# Substitutions in a minibinder against a ribosomal subunit interface protein

The surface covered by this binder was a helical stretch rich in lysine and arginine, followed by a more hydrophobic segment near the end of the chain. It belonged to a ribosomal subunit interface protein from Hyphomicrobiales, and the sequence here may be a single domain of it.

Target sequence: MNLENMDSVITIESASVDLGEAFRSHAQQGITRAASKYFGRLNAASVHVSREGILFRCTVNMQMGALKTMSAEAQDKDCYVAFKSAMDKVEKQLRRAKRELREDKATRIDKDATLRDGLGSSSPV

Starting minibinder, 91 residues: DRLLDKVQFAIISPKTGKIYYNQVGVYEEDGEIDGSIDAFNENNEKIVPSLEDIELILEFSRKRLTKFSEKELETILEDIRQQIEDDIRNQ

Computed backbone of the complex, before any changes:
Amino acid sequence: MNLENMDSVITIESASVDLGEAFRSHAQQGITRAASKYFGRLNAASVHVSREGILFRCTVNMQMGALKTMSAEAQDKDCYVAFKSAMDKVEKQLRRAKRELREDKATRIDKDATLRDGLGSSSPV
Amino acid sequence: DRLLDKVQFAIISPKTGKIYYNQVGVYEEDGEIDGSIDAFNENNEKIVPSLEDIELILEFSRKRLTKFSEKELETILEDIRQQIEDDIRNQ
């Protein structure tokens, strides 16, 4: 897992807005940090920023290893905040994926014990 | 990350009338908590809850996740809602 290779697979795009080098570097560092923290093999990532009135919409996609593409978006008046919000959502998806790999062989639902604790749909009326 | 709590419950889906089982976990990493859910049918196969099931799932999760403050619980339940909505969208 080579962090230098992550720069070549990260695409940062914008529509109708100049993001500046500081934001592009910030977004690249955020994606690289997340990829290294959870799995370390980033196959592709993209950040798309567009403007909708006074808000920026930021969409973050990350494809790691054999996992499905993780995708999230957020909006904010500040493009850094929009990116952070979207990135936080993707990181939660990455944490869940890591747990699923760890727990794939460990936990099974005990149906009889769960039913003794009660059913959840007895009063939908 | 670190497991803070894990709870289980069954529901009968308002949409399908079928029973299925939910496992909700609460985790902590770097001082931040999040919640997640796994759902399983009677054959122990993972499934995705219906939109119509969300409020029932949140209600049952709230009743069982008694270790958390209201602020923490709000975060956990929002994470669960978001995950289910994302999973439905990505089916």
């Amino acid at each position: 897992m080579n962090l230098e290779n992550m720069d070549s697979v990260i695409t940062i795009e914008s529509a109708s807005v100049d993001l500046g080098e500081a934001f592009r570097s910030h977004a690249q560092q955020g994606i690289t940090r997340a990829a290294s923290k959870y799995f370390g093999r980033l196959n592709a990532a993209s950040v798309h920023v567009s403007r909708e009135g006074i808000l920026f919409r930021c969409t973050v996609n990350m494809q790691m290893g054999a996992l499905k593409t993780m995708s999230a978006e957020a909006q904010d008046k500040d493009c850094y905040v929009a990116f952070k919000s979207a990135m936080d959502k993707v990181e939660k998806q990455l944490r869940r994926a890591k747990r699923e790999l760890r727990e794939d062989k460990a936990t099974r639902i005990d149906k009889d014990a769960t039913l003794r604790d009660g059913l959840g749909s007895s009063s939908p009326v | 990350d670190r497991l803070l709590d894990k709870v289980q419950f069954a529901i009968i889906s308002p949409k399908t009338g079928k029973i299925y089982y939910n496992q909700v976990g609460v985790y902590e990493e770097d001082g931040e908590i999040d919640g997640s859910i796994d759902a399983f049918n009677e054959n122990n196969e993972k499934i995705v809850p219906s939109l119509e099931d969300i409020e029932l799932i949140l209600e049952f999760s709230r009743k069982r996740l008694t270790k958390f403050s209201e602020k923490e619980l709000e975060t956990i339940l929002e994470d669960i809602r978001q995950q289910i909505e994302d999973d439905i969208r990505n089916q």

All structures and binding outcomes here were computational estimates, and none was measured. Each round made substitutions in the incumbent, the best binder so far, and was compared with it.

## Round 1: I19E and N41F

I19E with N41F left predicted binding about the same. In the binder's second strand, Ile19 had rested against target Leu119, which Glu19 only grazed. In a binder loop, Asn41 had brushed target Lys111, while Phe41 found no lasting partner. That lysine lost its packing with binder Tyr21 but gained a salt bridge to binder Glu42, possibly in compensation. The start remained the incumbent.

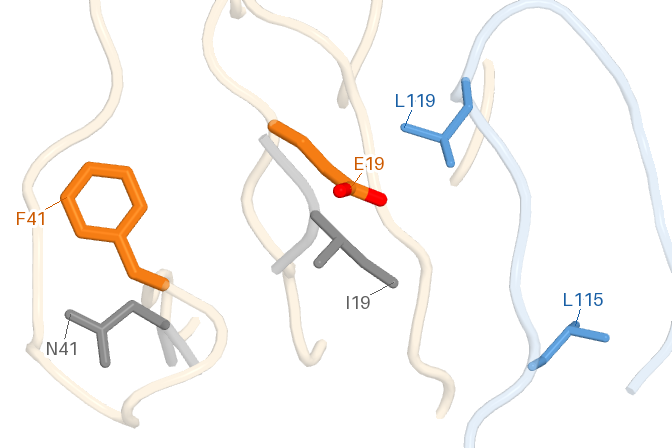
I19E and N41F, with old side chains gray, new ones orange, and target Leu115 and Leu119 blue. These views use one predicted model apiece and draw its polar contacts as dashes; the description keeps to bonds found in a majority of the models.

## Round 2: A10M

A10M produced a predicted loss and was dropped. Ala10, in the binder's first strand, had shared a backbone hydrogen bond with target Gly120. The variant could not be placed reliably on the target, so crowding by the longer methionine is only a guess at the cause.

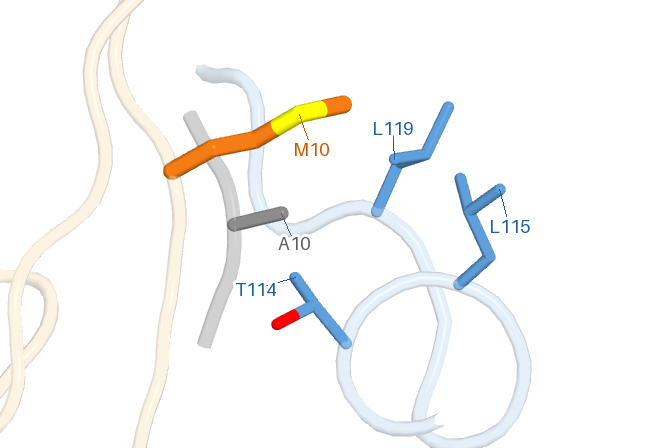
A10M with target Thr114, Leu115 and Leu119.

## Round 3: E29D

E29D made no appreciable difference to the prediction and was not kept. The shorter acid, in the binder's second strand, preserved the salt bridge to target Lys37 and added packing against target Arg95. Either length apparently served.

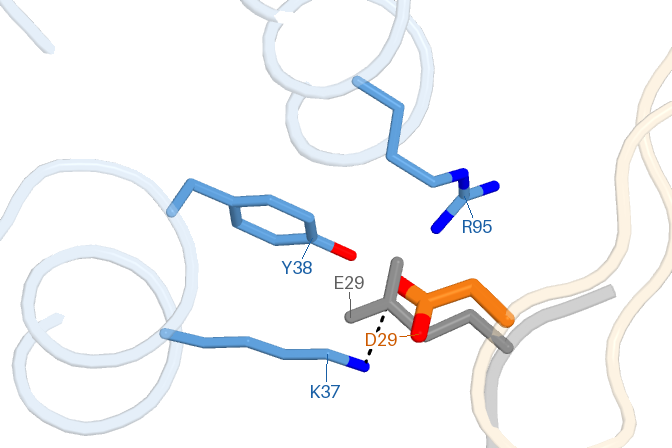
E29D with target Lys37, Tyr38 and Arg95.

## Round 4: Q83R

With Q83R, the design was about as likely to bind, by the model, and the incumbent stayed. Like Gln83 in the binder's second helix, Arg83 lay against target Arg96. It added a salt bridge to target Glu100, but its positive charge beside Arg96 may have cancelled the benefit.

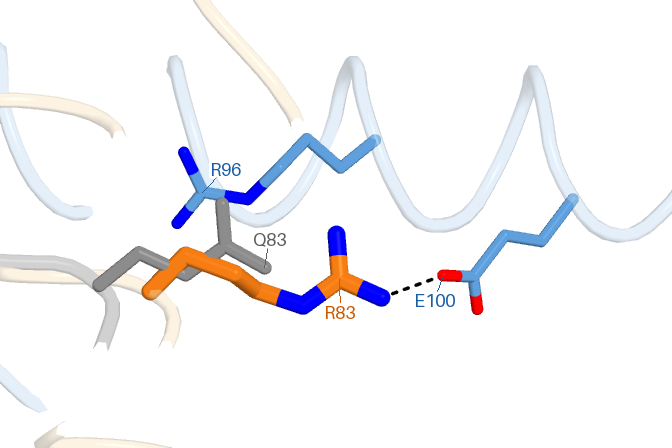
Q83R with target Arg96 and Glu100.

## Round 5: Q8Y and D34Y

Q8Y and D34Y together weakened predicted binding and were discarded. Binder Gln8 had touched target Ile109, and Asp34, in the binder's third strand, had formed salt bridges with target Arg95 and Arg99. No dependable arrangement emerged for the variant. Removing an acid from those arginines was a plausible cost, though the two substitutions were not separated.

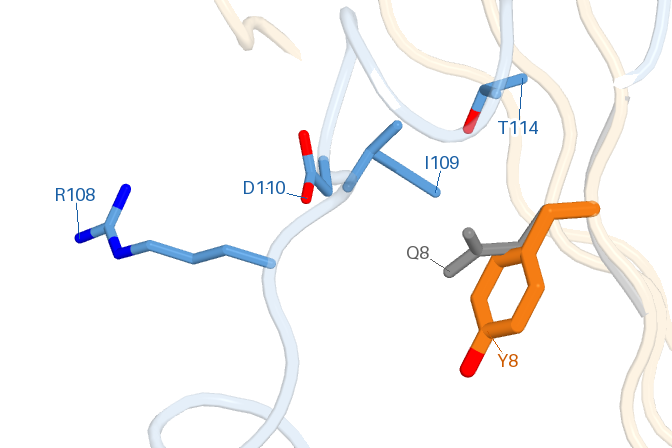
Q8Y, laid onto the earlier design's pose, with target Arg108, Ile109, Asp110 and Thr114.

## Round 6: D1E and Y21H

Predicted binding held steady under D1E and Y21H, and neither was adopted. Binder Asp1 had paired with target Arg99 and Arg102, whereas Glu1 made no persistent contact. In the binder's second strand, His21 retained the tyrosine's packing with target Ile109 and Lys111 but lost target Thr114 and Leu115. The lost contacts seemed dispensable.

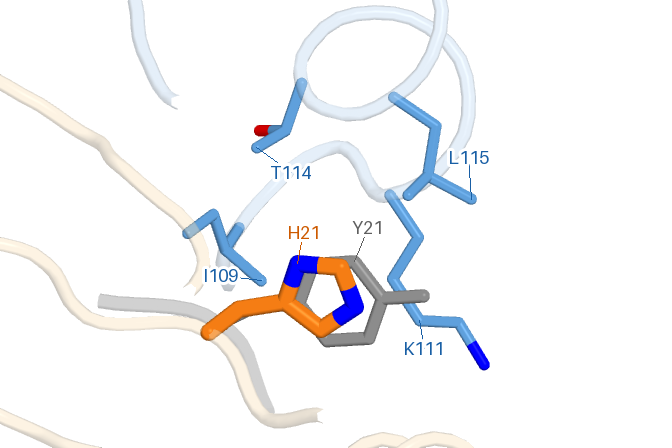
Y21H with target Ile109, Lys111, Thr114 and Leu115.

## Round 7: E29H and R64L

E29H plus R64L gave neither a predicted gain nor a loss, so the incumbent stood. Binder His29 traded the salt bridge with target Lys37 for packing against target Arg95. In the binder's first helix, Leu64 reached target Leu119, where Arg64 had lacked a regular partner. The effects may have been small or may have offset each other.

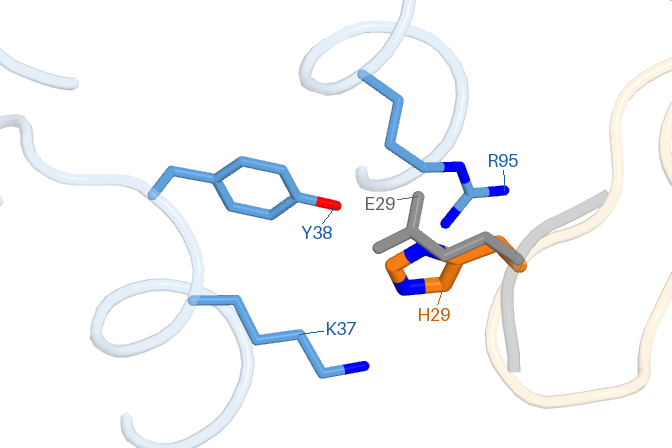
E29H with target Lys37, Tyr38 and Arg95.

## Round 8: F40Y and D86F

F40Y and D86F brought a large predicted gain, and this variant became the incumbent. In the binder's third strand, Tyr40 sat against target Ile109 just as Phe40 had. In its second helix, Asp86 had scarcely reached target Gln93, but Phe86 packed against target Lys68, Met70 and Gln93.

An aromatic ring can cover methionine and the hydrocarbon parts of polar side chains in a way that aspartate cannot. The contacts therefore suggested D86F as the source, although it was not tried alone.

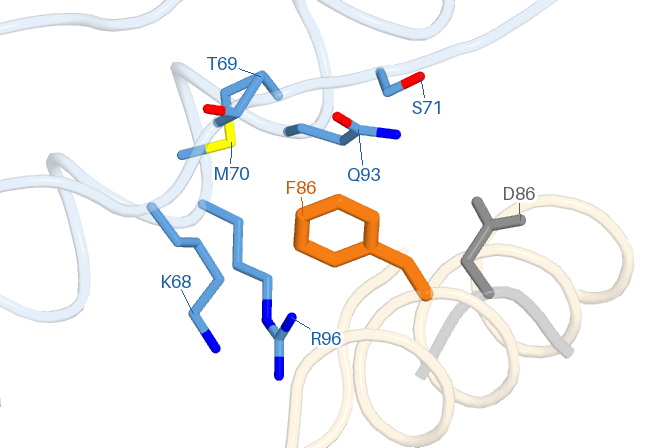
D86F with target Lys68, Thr69, Met70, Ser71, Gln93 and Arg96.

## Round 9: S36E

S36E strengthened predicted binding and was carried forward. Ser36, in the binder's third strand, had only skimmed target Arg96 and Arg99. Glu36 lay along the former and made a salt bridge with the latter, so added reach and negative charge probably suited this basic helix. Nearby, binder Glu29 switched its salt bridge from target Lys37 to Lys98, and the backbone of binder Ile33 gained a hydrogen bond to target Lys92.

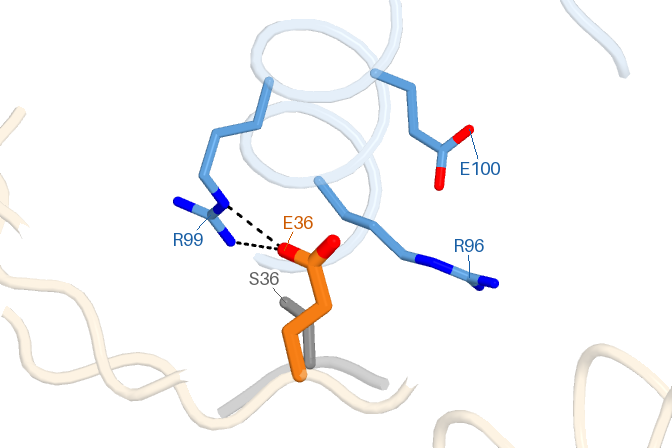
S36E with target Arg96, Arg99 and Glu100.

## Round 10: Y40F and Q82D

Y40F with Q82D made the design more likely to bind, by the model, and both entered the incumbent. The binder's restored Phe40 still met target Ile109. In the second helix, binder Gln82 had packed against target Lys89, which Asp82 hardly touched, while elsewhere binder Ile19 regained target Leu119. These contacts did not clearly explain the gain. Extra negative charge near a basic surface may have helped, but neither substitution was isolated.

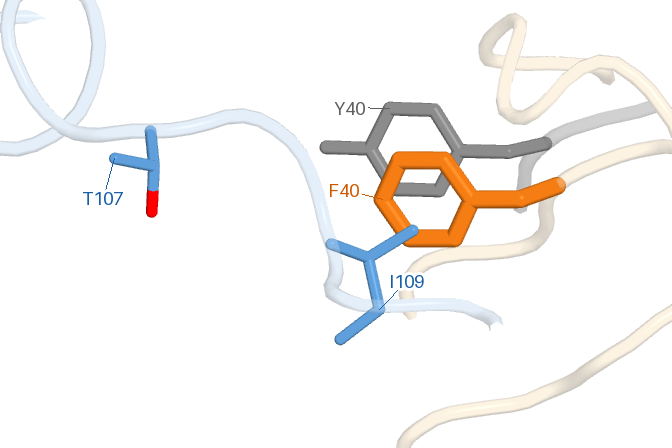
Y40F with target Thr107 and Ile109.

## Round 11: E36D and N44S

The prediction was essentially unchanged by E36D and N44S, which were set aside. Binder Asp36 formed salt bridges with target Arg96 and Arg99 and avoided the glutamate's close approach to target Glu100. At binder loop position 44, serine replaced packing against target Arg108 with a hydrogen bond to target Lys111. Further hydrogen bonds appeared elsewhere without any net benefit.

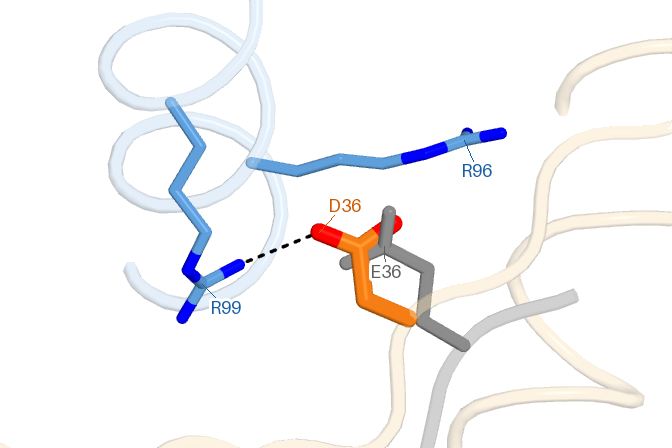
E36D with target Arg96 and Arg99.

## Round 12: Y27K and D34R

Y27K and D34R caused a large predicted loss and were rejected. Tyr27, in the binder's second strand, had leaned on target Arg99, and binder Asp34 had paired with target Lys92, Arg95 and Arg99. The variant had no trustworthy placement. Both substitutions put positive charge where the binder had faced a positive cluster, making repulsion a likely cause, though the share of each was unknown.

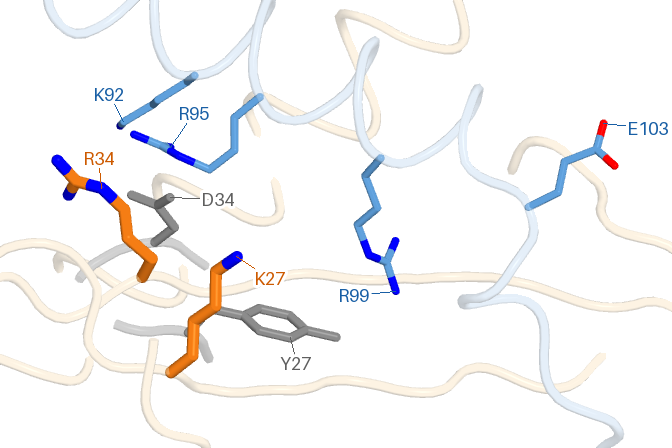
D34R and Y27K with target Lys92, Arg95, Arg99 and Glu103.

## Round 13: D30L and F40A

After D30L and F40A, predicted binding was far weaker, and the incumbent was retained. Asp30, in a binder loop, had made a salt bridge with target Lys37, and binder Phe40 had covered target Ile109. The model could not settle on a complex. Leucine lacks the charge and alanine lacks the ring, so either loss, or both, could have been responsible.

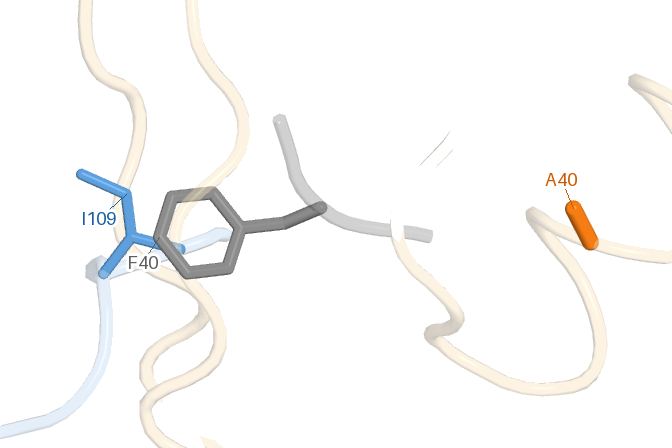
F40A, laid onto the earlier design's pose, with target Ile109.

## Round 14: F60E and D82E

F60E and D82E came out level with the incumbent in predicted binding and were not kept. Phe60, in the binder's first helix, had lain across target Ser122, Ser123 and Pro124, while Glu60 had no stable contact. Binder Glu82, longer than aspartate, reached target Lys89 for packing and a salt bridge. Either the tail contact mattered little or the new bridge made up for it.

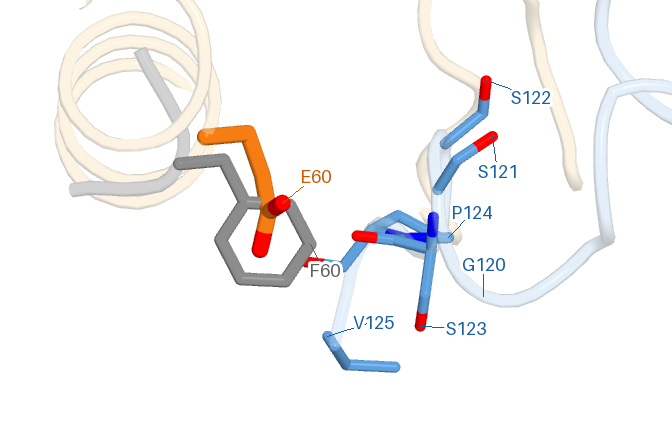
F60E with the target's tail from Gly120 to Val125.

## Round 15: E36D

E36D alone left the design about as likely to bind, by the model, so the binder kept Glu36. Aspartate preserved the packing with target Arg96 and the salt bridge to target Arg99, and no longer sat close to target Glu100. As in round 11, charge appeared to matter more than length.

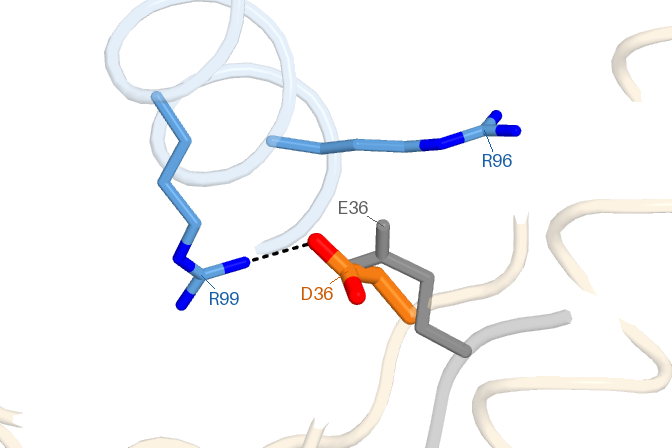
E36D with target Arg96 and Arg99.

## Round 16: D1L

D1L had no clear effect on predicted binding and was passed over. At the binder's N-terminus, Asp1 had touched target Arg99 and formed a salt bridge with target Arg102. Leu1 packed against both arginines. Together with round 6, this suggested that the terminal salt bridge contributed little.

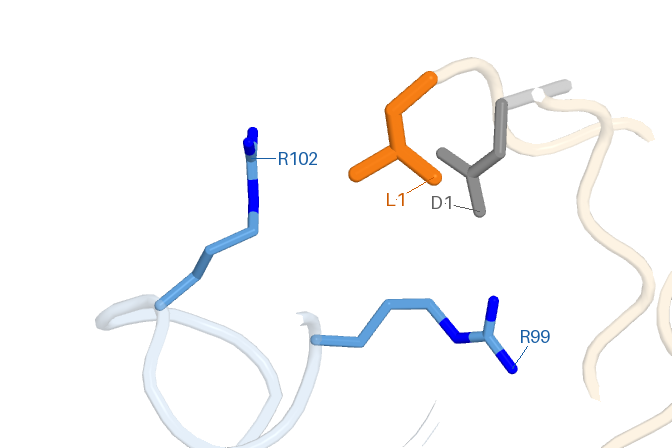
D1L with target Arg99 and Arg102.

## Round 17: Q8T and F60T

Q8T with F60T was neutral in the prediction, leaving the incumbent in place. Binder Thr8 lost the glutamine's hydrogen bond to target Thr114 but packed against that residue and target Ile109. Binder Thr60 touched target Gly120 instead of Ser122 through Pro124, while binder Ile12 and Leu56 picked up target Leu119 and Ser121, respectively. The target's tail seemed able to accommodate different partners.

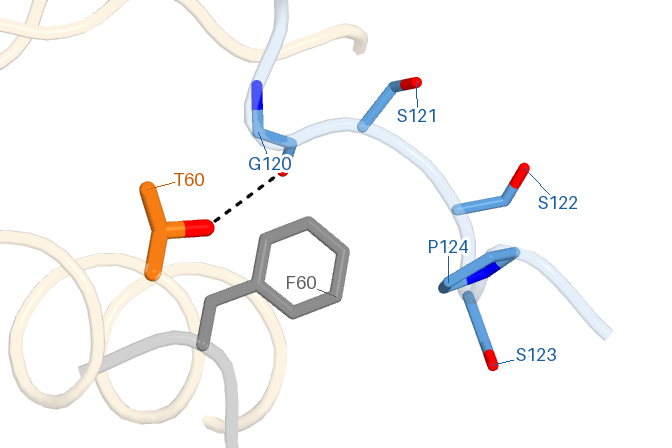
F60T with the target's tail from Gly120 to Pro124.

## Round 18: D79P

D79P made the design less likely to bind, by the model, and was dropped. Asp79, in the binder's second helix, had packed against target Lys92 and formed a salt bridge with it, whereas Pro79 made only glancing contact. The binder shifted, its Gln83 leaving target Arg96 and its Phe86 leaving target Lys68 and Met70. Proline lacks both the charge and a backbone amide hydrogen, so it may have disturbed the helix as well as removing the bridge.

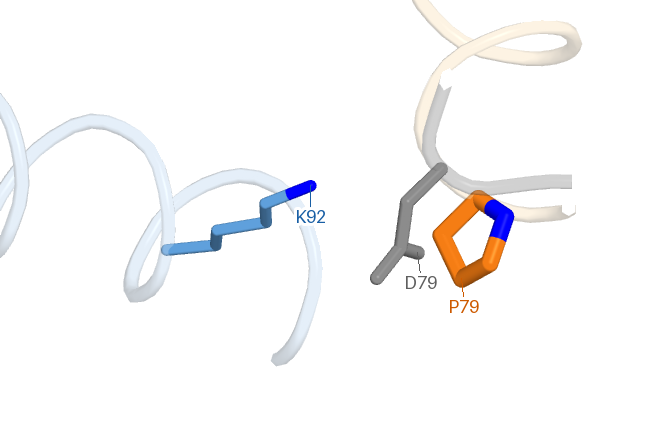
D79P with target Lys92.

## The resulting design and the target's preferences

The best design was the incumbent from round 10. It differed from the start by S36E, Q82D and D86F, and its predicted binding was far stronger, with a confidently modelled interface.

Final sequence: DRLLDKVQFAIISPKTGKIYYNQVGVYEEDGEIDGEIDAFNENNEKIVPSLEDIELILEFSRKRLTKFSEKELETILEDIRDQIEFDIRNQ

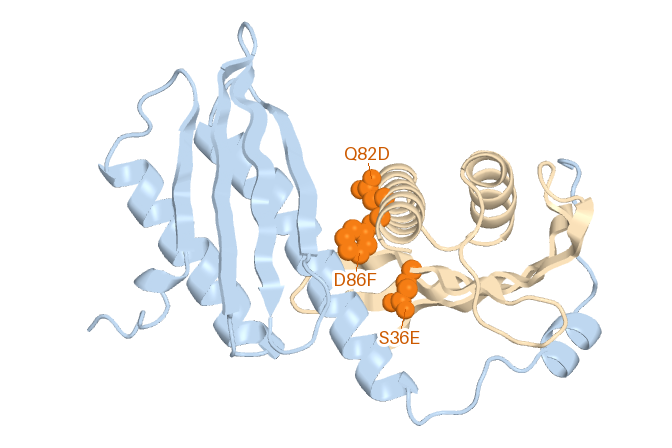
The whole final complex, with the target pale blue, the binder pale orange and side chains that differ from the start as orange spheres.

The predictions favored an acidic binder face opposite target Lys92, Arg95, Arg96 and Arg99. The cleanest evidence was at binder position 36, where glutamate improved on serine and aspartate did about as well as glutamate. Binder Asp34, Asp79 and Asp87 supplied further salt bridges to that cluster.

They also favored aromatic rings flanking this face: binder Phe86 against target Lys68, Met70 and Gln93, and phenylalanine or tyrosine at binder position 40 against target Ile109. That evidence came from paired substitutions, as did the case for an acid at binder position 82 and for keeping binder Tyr27 and Asp30. Binder positions 1, 19, 21, 29 and 60 tolerated the replacements tried.

The changes to avoid, by the model, were methionine at binder position 10, proline at 79 in the contacting helix and, less certainly, removing the ring at 40, removing the acid at 34 or adding positive charge at 27 and 34. Overall, the predictions favored acids facing the target's basic helix, aromatic packing on either side, and an intact second helix in the binder.